# Side-chain changes in a nanobody against a RelE/ParE toxin

The surface this binder covers combines helices and strands near the N-terminus of its target, a RelE/ParE family toxin from a type II toxin-antitoxin system. Hydrophobic side chains lie there alongside charged ones. The binder is a 118-residue nanobody (VHH), with binding loops CDR1, CDR2 and CDR3.

Target: MKFETTPSFDGDVRRLKPAHLAEFRTVLREKFIPACDAFAKDPSTPWPASLRVKSMRAAPGIFEMTWSFSSPDGRATFEIVTVDDEPRIRWRRVGDHDVFRNP

Starting binder: EVQLVESGGGVVQPGGSLRLSCAASGFDISNYFMAWYRQAAGIERELIASIFLTVLTEYVDSVKGRFTISRDNSENTMYLQMNSLRAEDTGLYYCAREGPKPGTADYWGQGTLVTVSS

Folding the sequences together gives this model.
Amino acid sequence: MKFETTPSFDGDVRRLKPAHLAEFRTVLREKFIPACDAFAKDPSTPWPASLRVKSMRAAPGIFEMTWSFSSPDGRATFEIVTVDDEPRIRWRRVGDHDVFRNP
Amino acid sequence: EVQLVESGGGVVQPGGSLRLSCAASGFDISNYFMAWYRQAAGIERELIASIFLTVLTEYVDSVKGRFTISRDNSENTMYLQMNSLRAEDTGLYYCAREGPKPGTADYWGQGTLVTVSS
Repeated sequence: MKFETTPSFDGDVRRLKPAHLAEFRTVLREKFIPACDAFAKDPSTPWPASLRVKSMRAAPGIFEMTWSFSSPDGRATFEIVTVDDEPRIRWRRVGDHDVFRNP
Repeated sequence: EVQLVESGGGVVQPGGSLRLSCAASGFDISNYFMAWYRQAAGIERELIASIFLTVLTEYVDSVKGRFTISRDNSENTMYLQMNSLRAEDTGLYYCAREGPKPGTADYWGQGTLVTVSS
């Protein structure tokens, strides 16, 4: 599964505190990427419960992922878009609870 | 099979520039953390830069502002633009695909030699 970003996400990443950026990289490396690899092998594969992925009712088509930082919890939003009949992850936002204001 | 092939190393004067390339095959680099490591004589191989997506970049302090890691997903290729090169940058430069644990690599290239001397 391929990944892409948005200008909003790029800006959010640049504003993350170093500790929060390191935690986000760990979550991506240890949980998200393996989940995408598992999905590529078996499309019925669910998201790991530890990522708490859910669809955002106020923003249809946008998903939220949550993980534990030391404090506060980290959050990111993404879309799943189709390009040439293949799904891609399009990252939208990353940060803390304020991500929900503009998902 | 996963392969990583580095190129672009050479001899350059202090203050000069080089651009290293890492051509990947057998996997899609857009799905992985990718990294450059370097190894000077008598020293352990050290992580110098990593990239996930286009913006999740990280550099060791000794190269910040001088080196830029980037990638071209359509060419399945990662790059390291090295500017303002110094003698201490001399070493063997490896590209790597990072594993799930930070600072670990699943796969390595064979390395490309960079020599900075006048």

Every structure and every change in binding here is computed, not measured. Residues are numbered sequentially along each chain, without an antibody numbering scheme. Each step mutates the baseline, meaning the best binder so far, and its mutations carry forward only if they improve on it.

## Step 1: P100A

Q: Binder P100, in CDR3, only grazes target R29 and E30. Quick sanity check on P100A: gain, loss, or wash?

A: A predicted wash, so the baseline stays. Alanine grazes the same residues, suggesting that the proline ring contributes little.

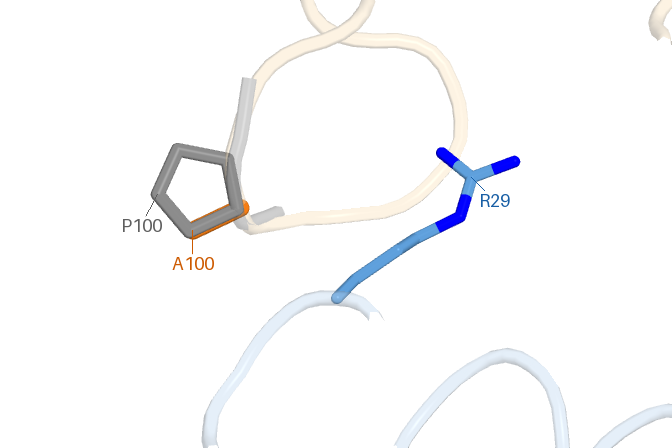
P100A near target R29, with the old side chain gray, the new one orange and the target's residues blue. Each close-up shows one of several predicted models, with close polar atoms joined by dashes; some don't hold up in repeat predictions, and the text doesn't count them.

## Step 2: F52L

Q: Binder F52, in CDR2, rests against target F3, L28 and I33. Does F52L weaken or strengthen the association?

A: It is predicted to do neither and is set aside. Leucine keeps L28 and I33 but loses F3. Binder N31 now contacts F3 and binder S30 hydrogen-bonds to its backbone, which may compensate.

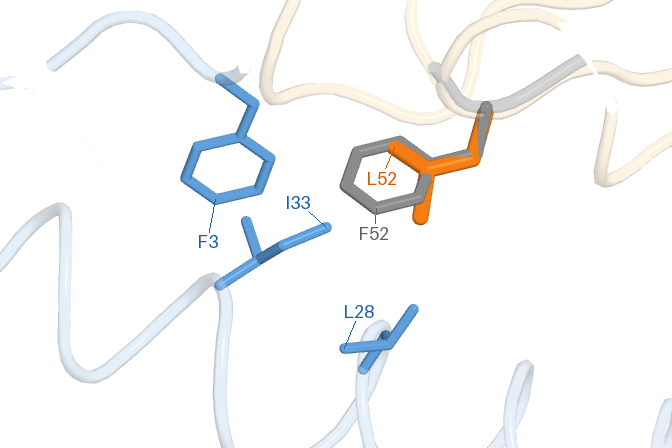
F52L with target F3, L28 and I33.

## Step 3: Y32F+F52L

Q: Binder Y32, in CDR1, brushes target D37, while F52 meets target F3, L28 and I33. Does Y32F+F52L impair binding?

A: No; predicted binding is left intact, and the baseline stands. F32 has no lasting contact, L52 again loses F3, and binder F33 loses target L28. Neither the tyrosine hydroxyl nor the ring at 52 seems essential here.

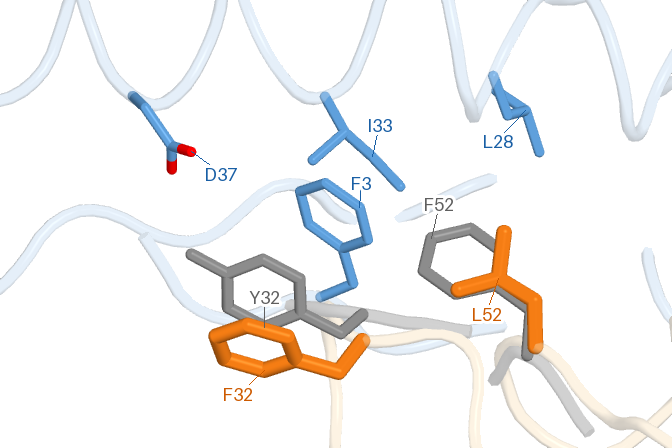
Y32F+F52L with target F3, L28, I33 and D37.

## Step 4: T54S

Q: Binder T54, in CDR2, lightly touches target T5 and D10. Is T54S a gain, a loss, or a wash?

A: A computed wash, so threonine stays. Serine retains a hydroxyl and the same faint contacts, so the missing methyl probably does little.

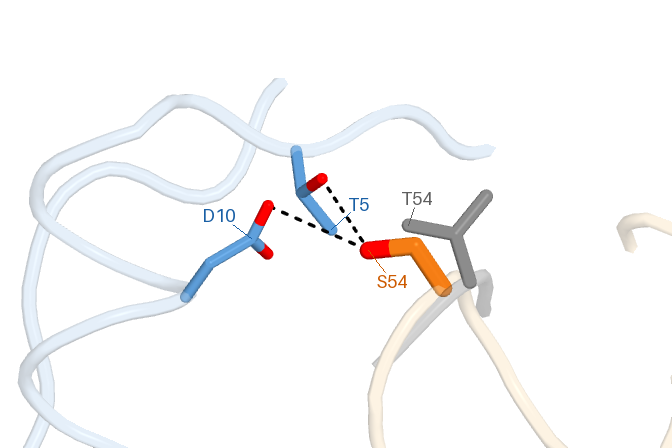
T54S with target T5 and D10.

## Step 5: G103D

Q: Binder G103, in CDR3, just reaches target R29. Does G103D weaken or strengthen the association?

A: Neither, by prediction, and it is not kept. Aspartate could pair with arginine, but this contact remains marginal. Elsewhere, binder L56 gains target L21 and binder P102 loses R29. An opposite charge nearby is apparently not enough.

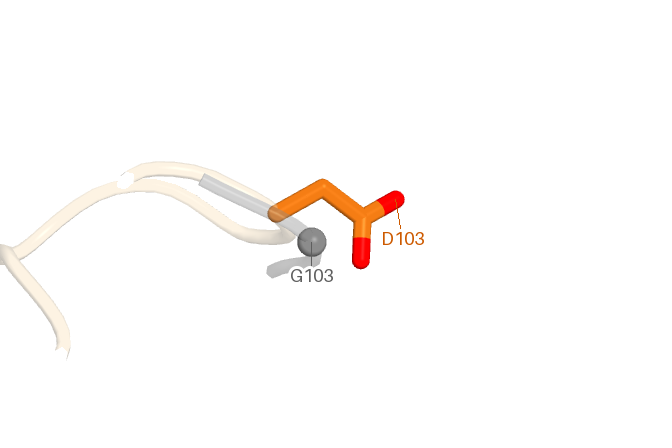
G103D, with no target residue close enough to be drawn.

## Step 6: L53Y

Q: Binder L53, in CDR2, nestles among target F3, T5, F9 and W91. Does L53Y impair binding?

A: Yes, predicted binding is impaired, and leucine stays. The variant cannot be placed reliably on the target, so its contacts are unknown. A larger, rigid ring may fit this mostly hydrophobic pocket poorly.

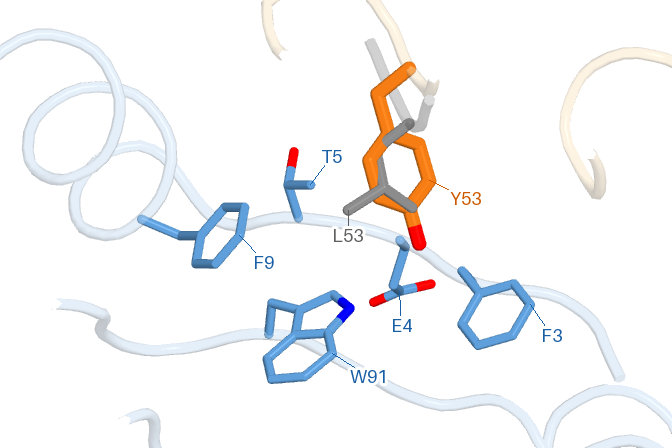
L53Y with target F3, T5, F9 and W91.

## Step 7: F33I+G99L

Q: Binder F33, in CDR1, lies against target R25, L28, R29 and I33; G99, in CDR3, skims target R29. Is F33I+G99L a gain, a loss, or a wash?

A: A predicted loss, so both are dropped. No dependable bound structure emerges. Isoleucine may cover less of the helix than the ring does, or leucine may crowd CDR3; the effects cannot be separated.

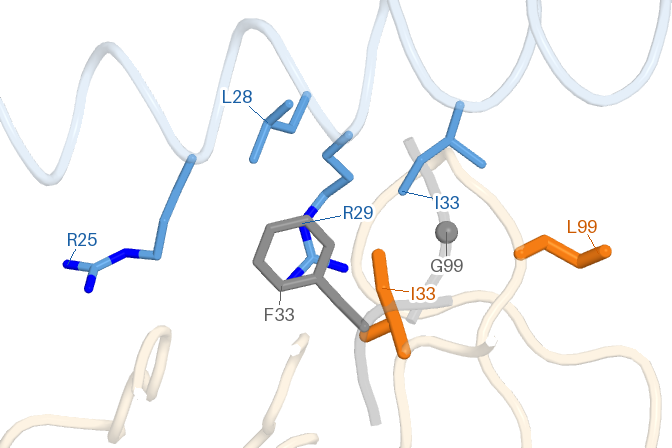
F33I+G99L with target R25, L28, R29 and I33.

## Step 8: D28G

Q: Binder D28, in CDR1, leans on target K2. Does D28G weaken or strengthen the association?

A: It does neither in the model, and aspartate stays. Glycine makes no persistent contact, suggesting that touching K2 from here is dispensable in this baseline.

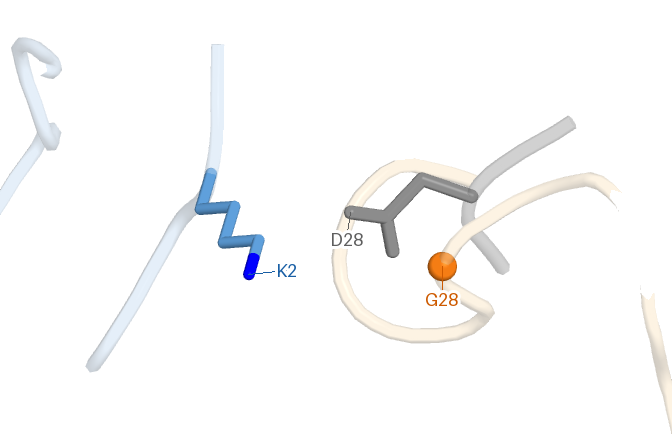
D28G with target K2.

## Step 9: K101D

Q: Binder K101, in CDR3, makes glancing contact with target R29. Does the charge reversal K101D impair binding?

A: No; computed binding holds level, and the baseline is unchanged. Swapping a like charge for an opposite one could help, but D101 holds no stable target contact, which probably explains the indifference.

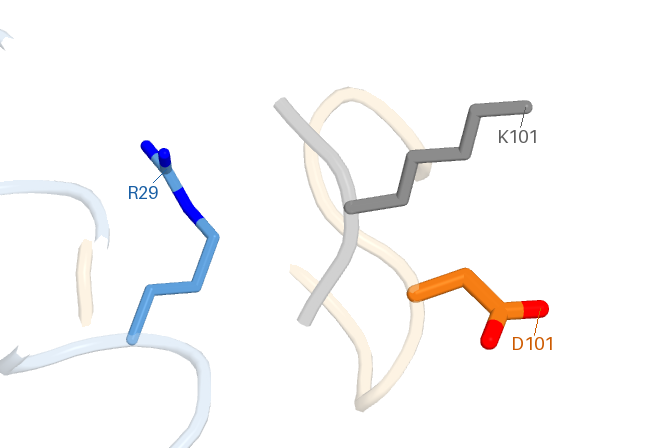
K101D with target R29.

## Step 10: L53E+L56F

Q: Binder L53 contacts target F3, T5, F9 and W91. L56, also in CDR2, meets target V13 and F24 and makes a backbone hydrogen bond to R25. Quick check on L53E+L56F: gain, loss, or wash?

A: A large predicted loss, and neither is kept. The modelled complex is too uncertain to give contacts. Burying a carboxylate among aromatic rings is likely costly, though the bulkier F56 could also contribute.

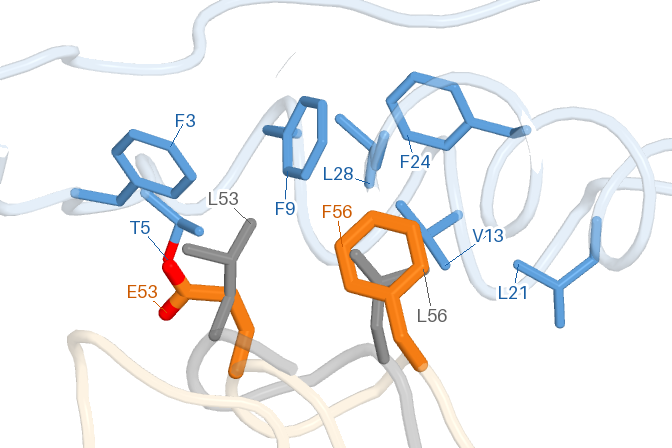
L53E+L56F with target F3, T5, F9, V13 and F24.

## Step 11: F52I+L56S

Q: Binder F52 covers target F3, L28 and I33, and the L56 side chain covers target V13 and F24. Does F52I+L56S weaken or strengthen the association?

A: It weakens the predicted association, so the baseline remains. No trustworthy binding geometry results. Serine plausibly gives up hydrophobic contact, while isoleucine, branched nearer the backbone, may not fit at 52 as leucine does. Either could be responsible.

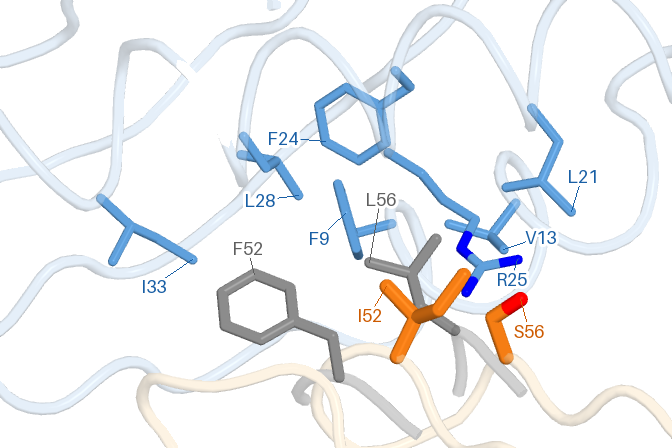
F52I+L56S with target V13, F24, R25, L28 and I33.

## Step 12: P102A

Q: Binder P102, in CDR3, sits against target R29. Does P102A impair binding?

A: No, it improves predicted binding and enters the baseline. Alanine still contacts R29, while binder E58 loses its salt bridge to target R25. These contacts do not explain the gain; perhaps the loop settles more easily without proline.

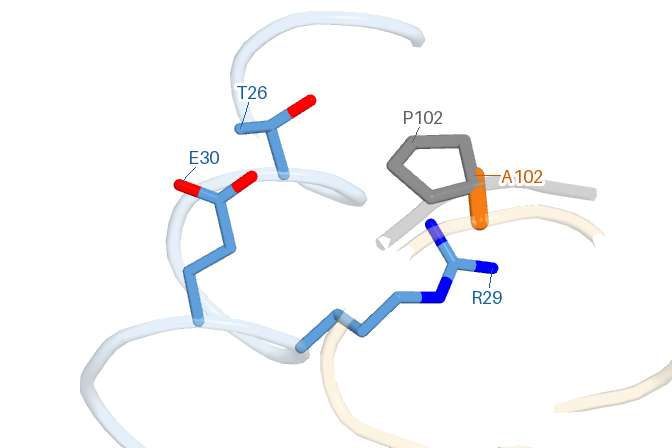
P102A with target T26, R29 and E30.

## Step 13: N31L+L56I

Q: Binder N31, in CDR1, hydrogen-bonds to the backbone of target M1. In this baseline, L56 contacts target F9, V13 and F24. Is N31L+L56I a gain, a loss, or a wash?

A: A large predicted gain, and both carry forward. L31 trades the hydrogen bond for packing against target K2 and F3. I56 keeps leucine's partners and adds target R25, whose salbridge partner, binder E58, pairs with it again. Better hydrophobic coverage is a plausible cause, but neither mutation can be credited alone.

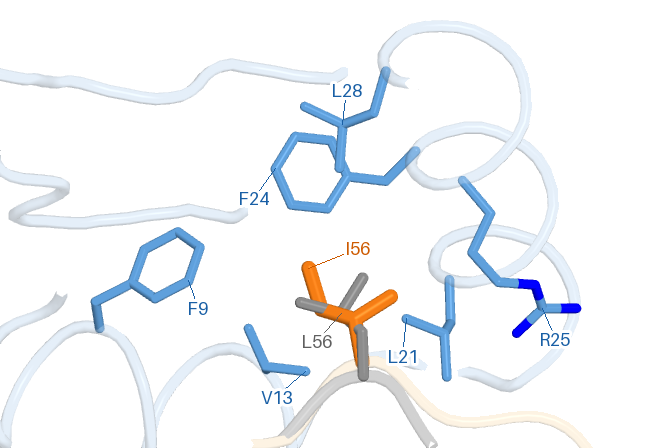
L56I with target F9, V13, F24 and R25.

## Step 14: S30G

Q: Binder S30, in CDR1, only brushes target F3. Does S30G weaken or strengthen the association?

A: It strengthens the modelled association and joins the baseline. Glycine touches F3 just as faintly, so contacts offer no explanation. Its backbone freedom might help neighbouring L31 settle.

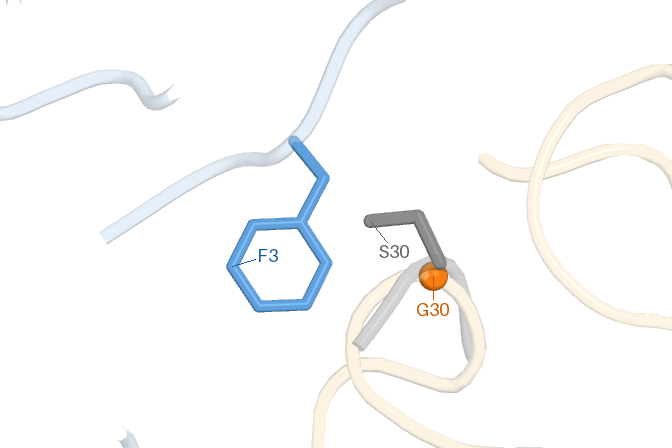
S30G with target F3.

## Step 15: F52Y+P100K

Q: Binder F52 presses against target F3, L28 and I33, while P100 skims target R29, E30 and P34. Does F52Y+P100K impair binding?

A: Yes, predicted binding is severely impaired, and both are dropped. Y52 keeps the same partners, K100 contacts P34, and binder E58 gains a salt bridge to R29. However, CDR1 loses D28's salt bridge and L31's contact with target K2, along with Y32's contact with target D37. A hydroxyl in a hydrophobic patch, or lysine near R29, might shift the binder; this pair cannot show which.

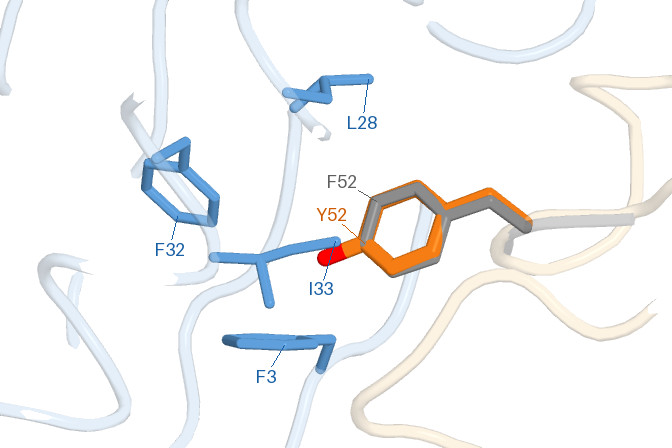
F52Y with target F3, L28, F32 and I33.

## Step 16: V55Y

Q: Binder V55, in CDR2, rests on target D10 and V13. Is V55Y a gain, a loss, or a wash?

A: A predicted wash, so valine stays. Tyrosine keeps D10 and exchanges V13 for target R14. Binder I56 adds target L28, and binder T57 makes a backbone hydrogen bond to target R25. The position seems to have room for a ring without profiting from it.

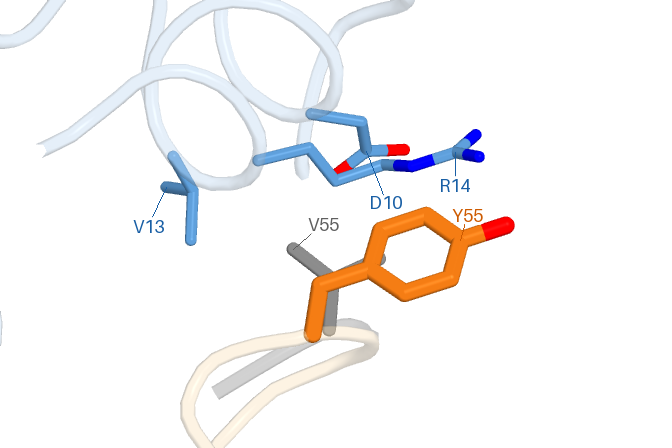
V55Y with target D10, V13 and R14.

## Step 17: L53F

Q: Binder L53 still sits among target F3, T5, F9 and W91. Does L53F weaken or strengthen the association?

A: It weakens the computed association and is not kept. Phenylalanine reaches the same residues, but binder I56 loses F9. Together with L53Y, this suggests that ring size or shape is a problem even without a hydroxyl.

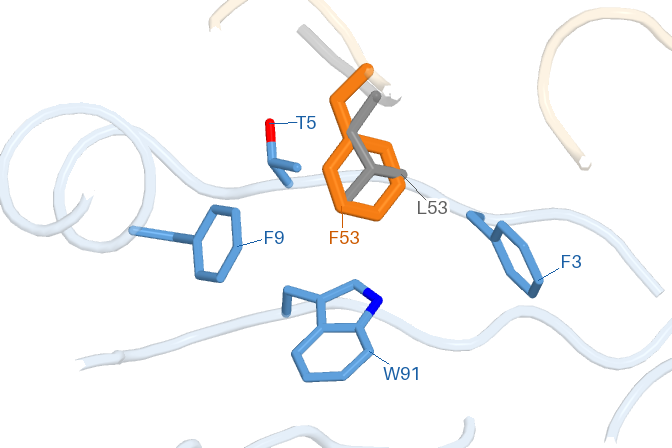
L53F with target F3, T5, F9 and W91.

## The design with S30G+N31L+L56I+P102A

The best design of the series carries these mutations and is predicted to bind far better than the start, with a confidently modelled interface.

Final binder: EVQLVESGGGVVQPGGSLRLSCAASGFDIGLYFMAWYRQAAGIERELIASIFLTVITEYVDSVKGRFTISRDNSENTMYLQMNSLRAEDTGLYYCAREGPKAGTADYWGQGTLVTVSS

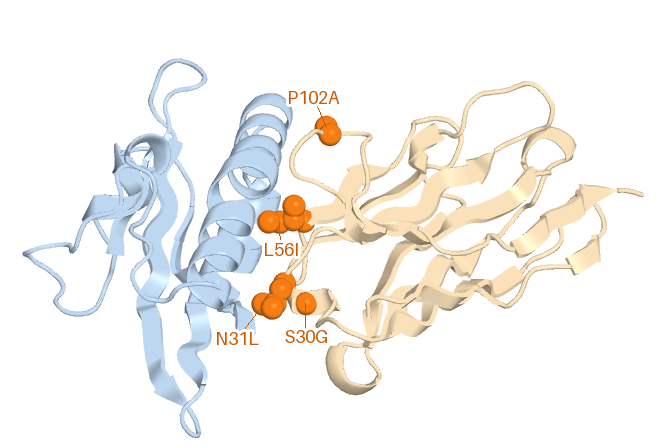
The final complex, with the target pale blue, the binder pale orange and side chains that differ from the start as orange spheres.

## What this target wants from a binder

The predictions favor a hydrophobic core built from CDR1 and CDR2. The clearest preference is leucine at binder 53, against target F3, T5, F9 and W91. Position 52 accepts phenylalanine or leucine against target L28 and I33, while binder F33 spans the helical surface from R25 to I33. Binder L31, against target K2 and F3, and I56, against target F9, V13, F24 and R25, are favored as a pair.

Polar contacts surround this core in the final model. Binder D28 and E58 form salt bridges with target K2 and R25, and binder Y32 and T54 hydrogen-bond to target D37 and T5. The changes tried at 28, 32 and 54 are tolerated in the starting design. Small residues are favored at 30 and 102, while acids at 101 or 103 bring no predicted benefit.

The predictions argue against aromatic rings at 53. They also disfavor L53E+L56F, F52Y+P100K, F52I+L56S and F33I+G99L. Blame within each pair is unresolved, but together they suggest keeping the core nonpolar and closely matched in shape to the target.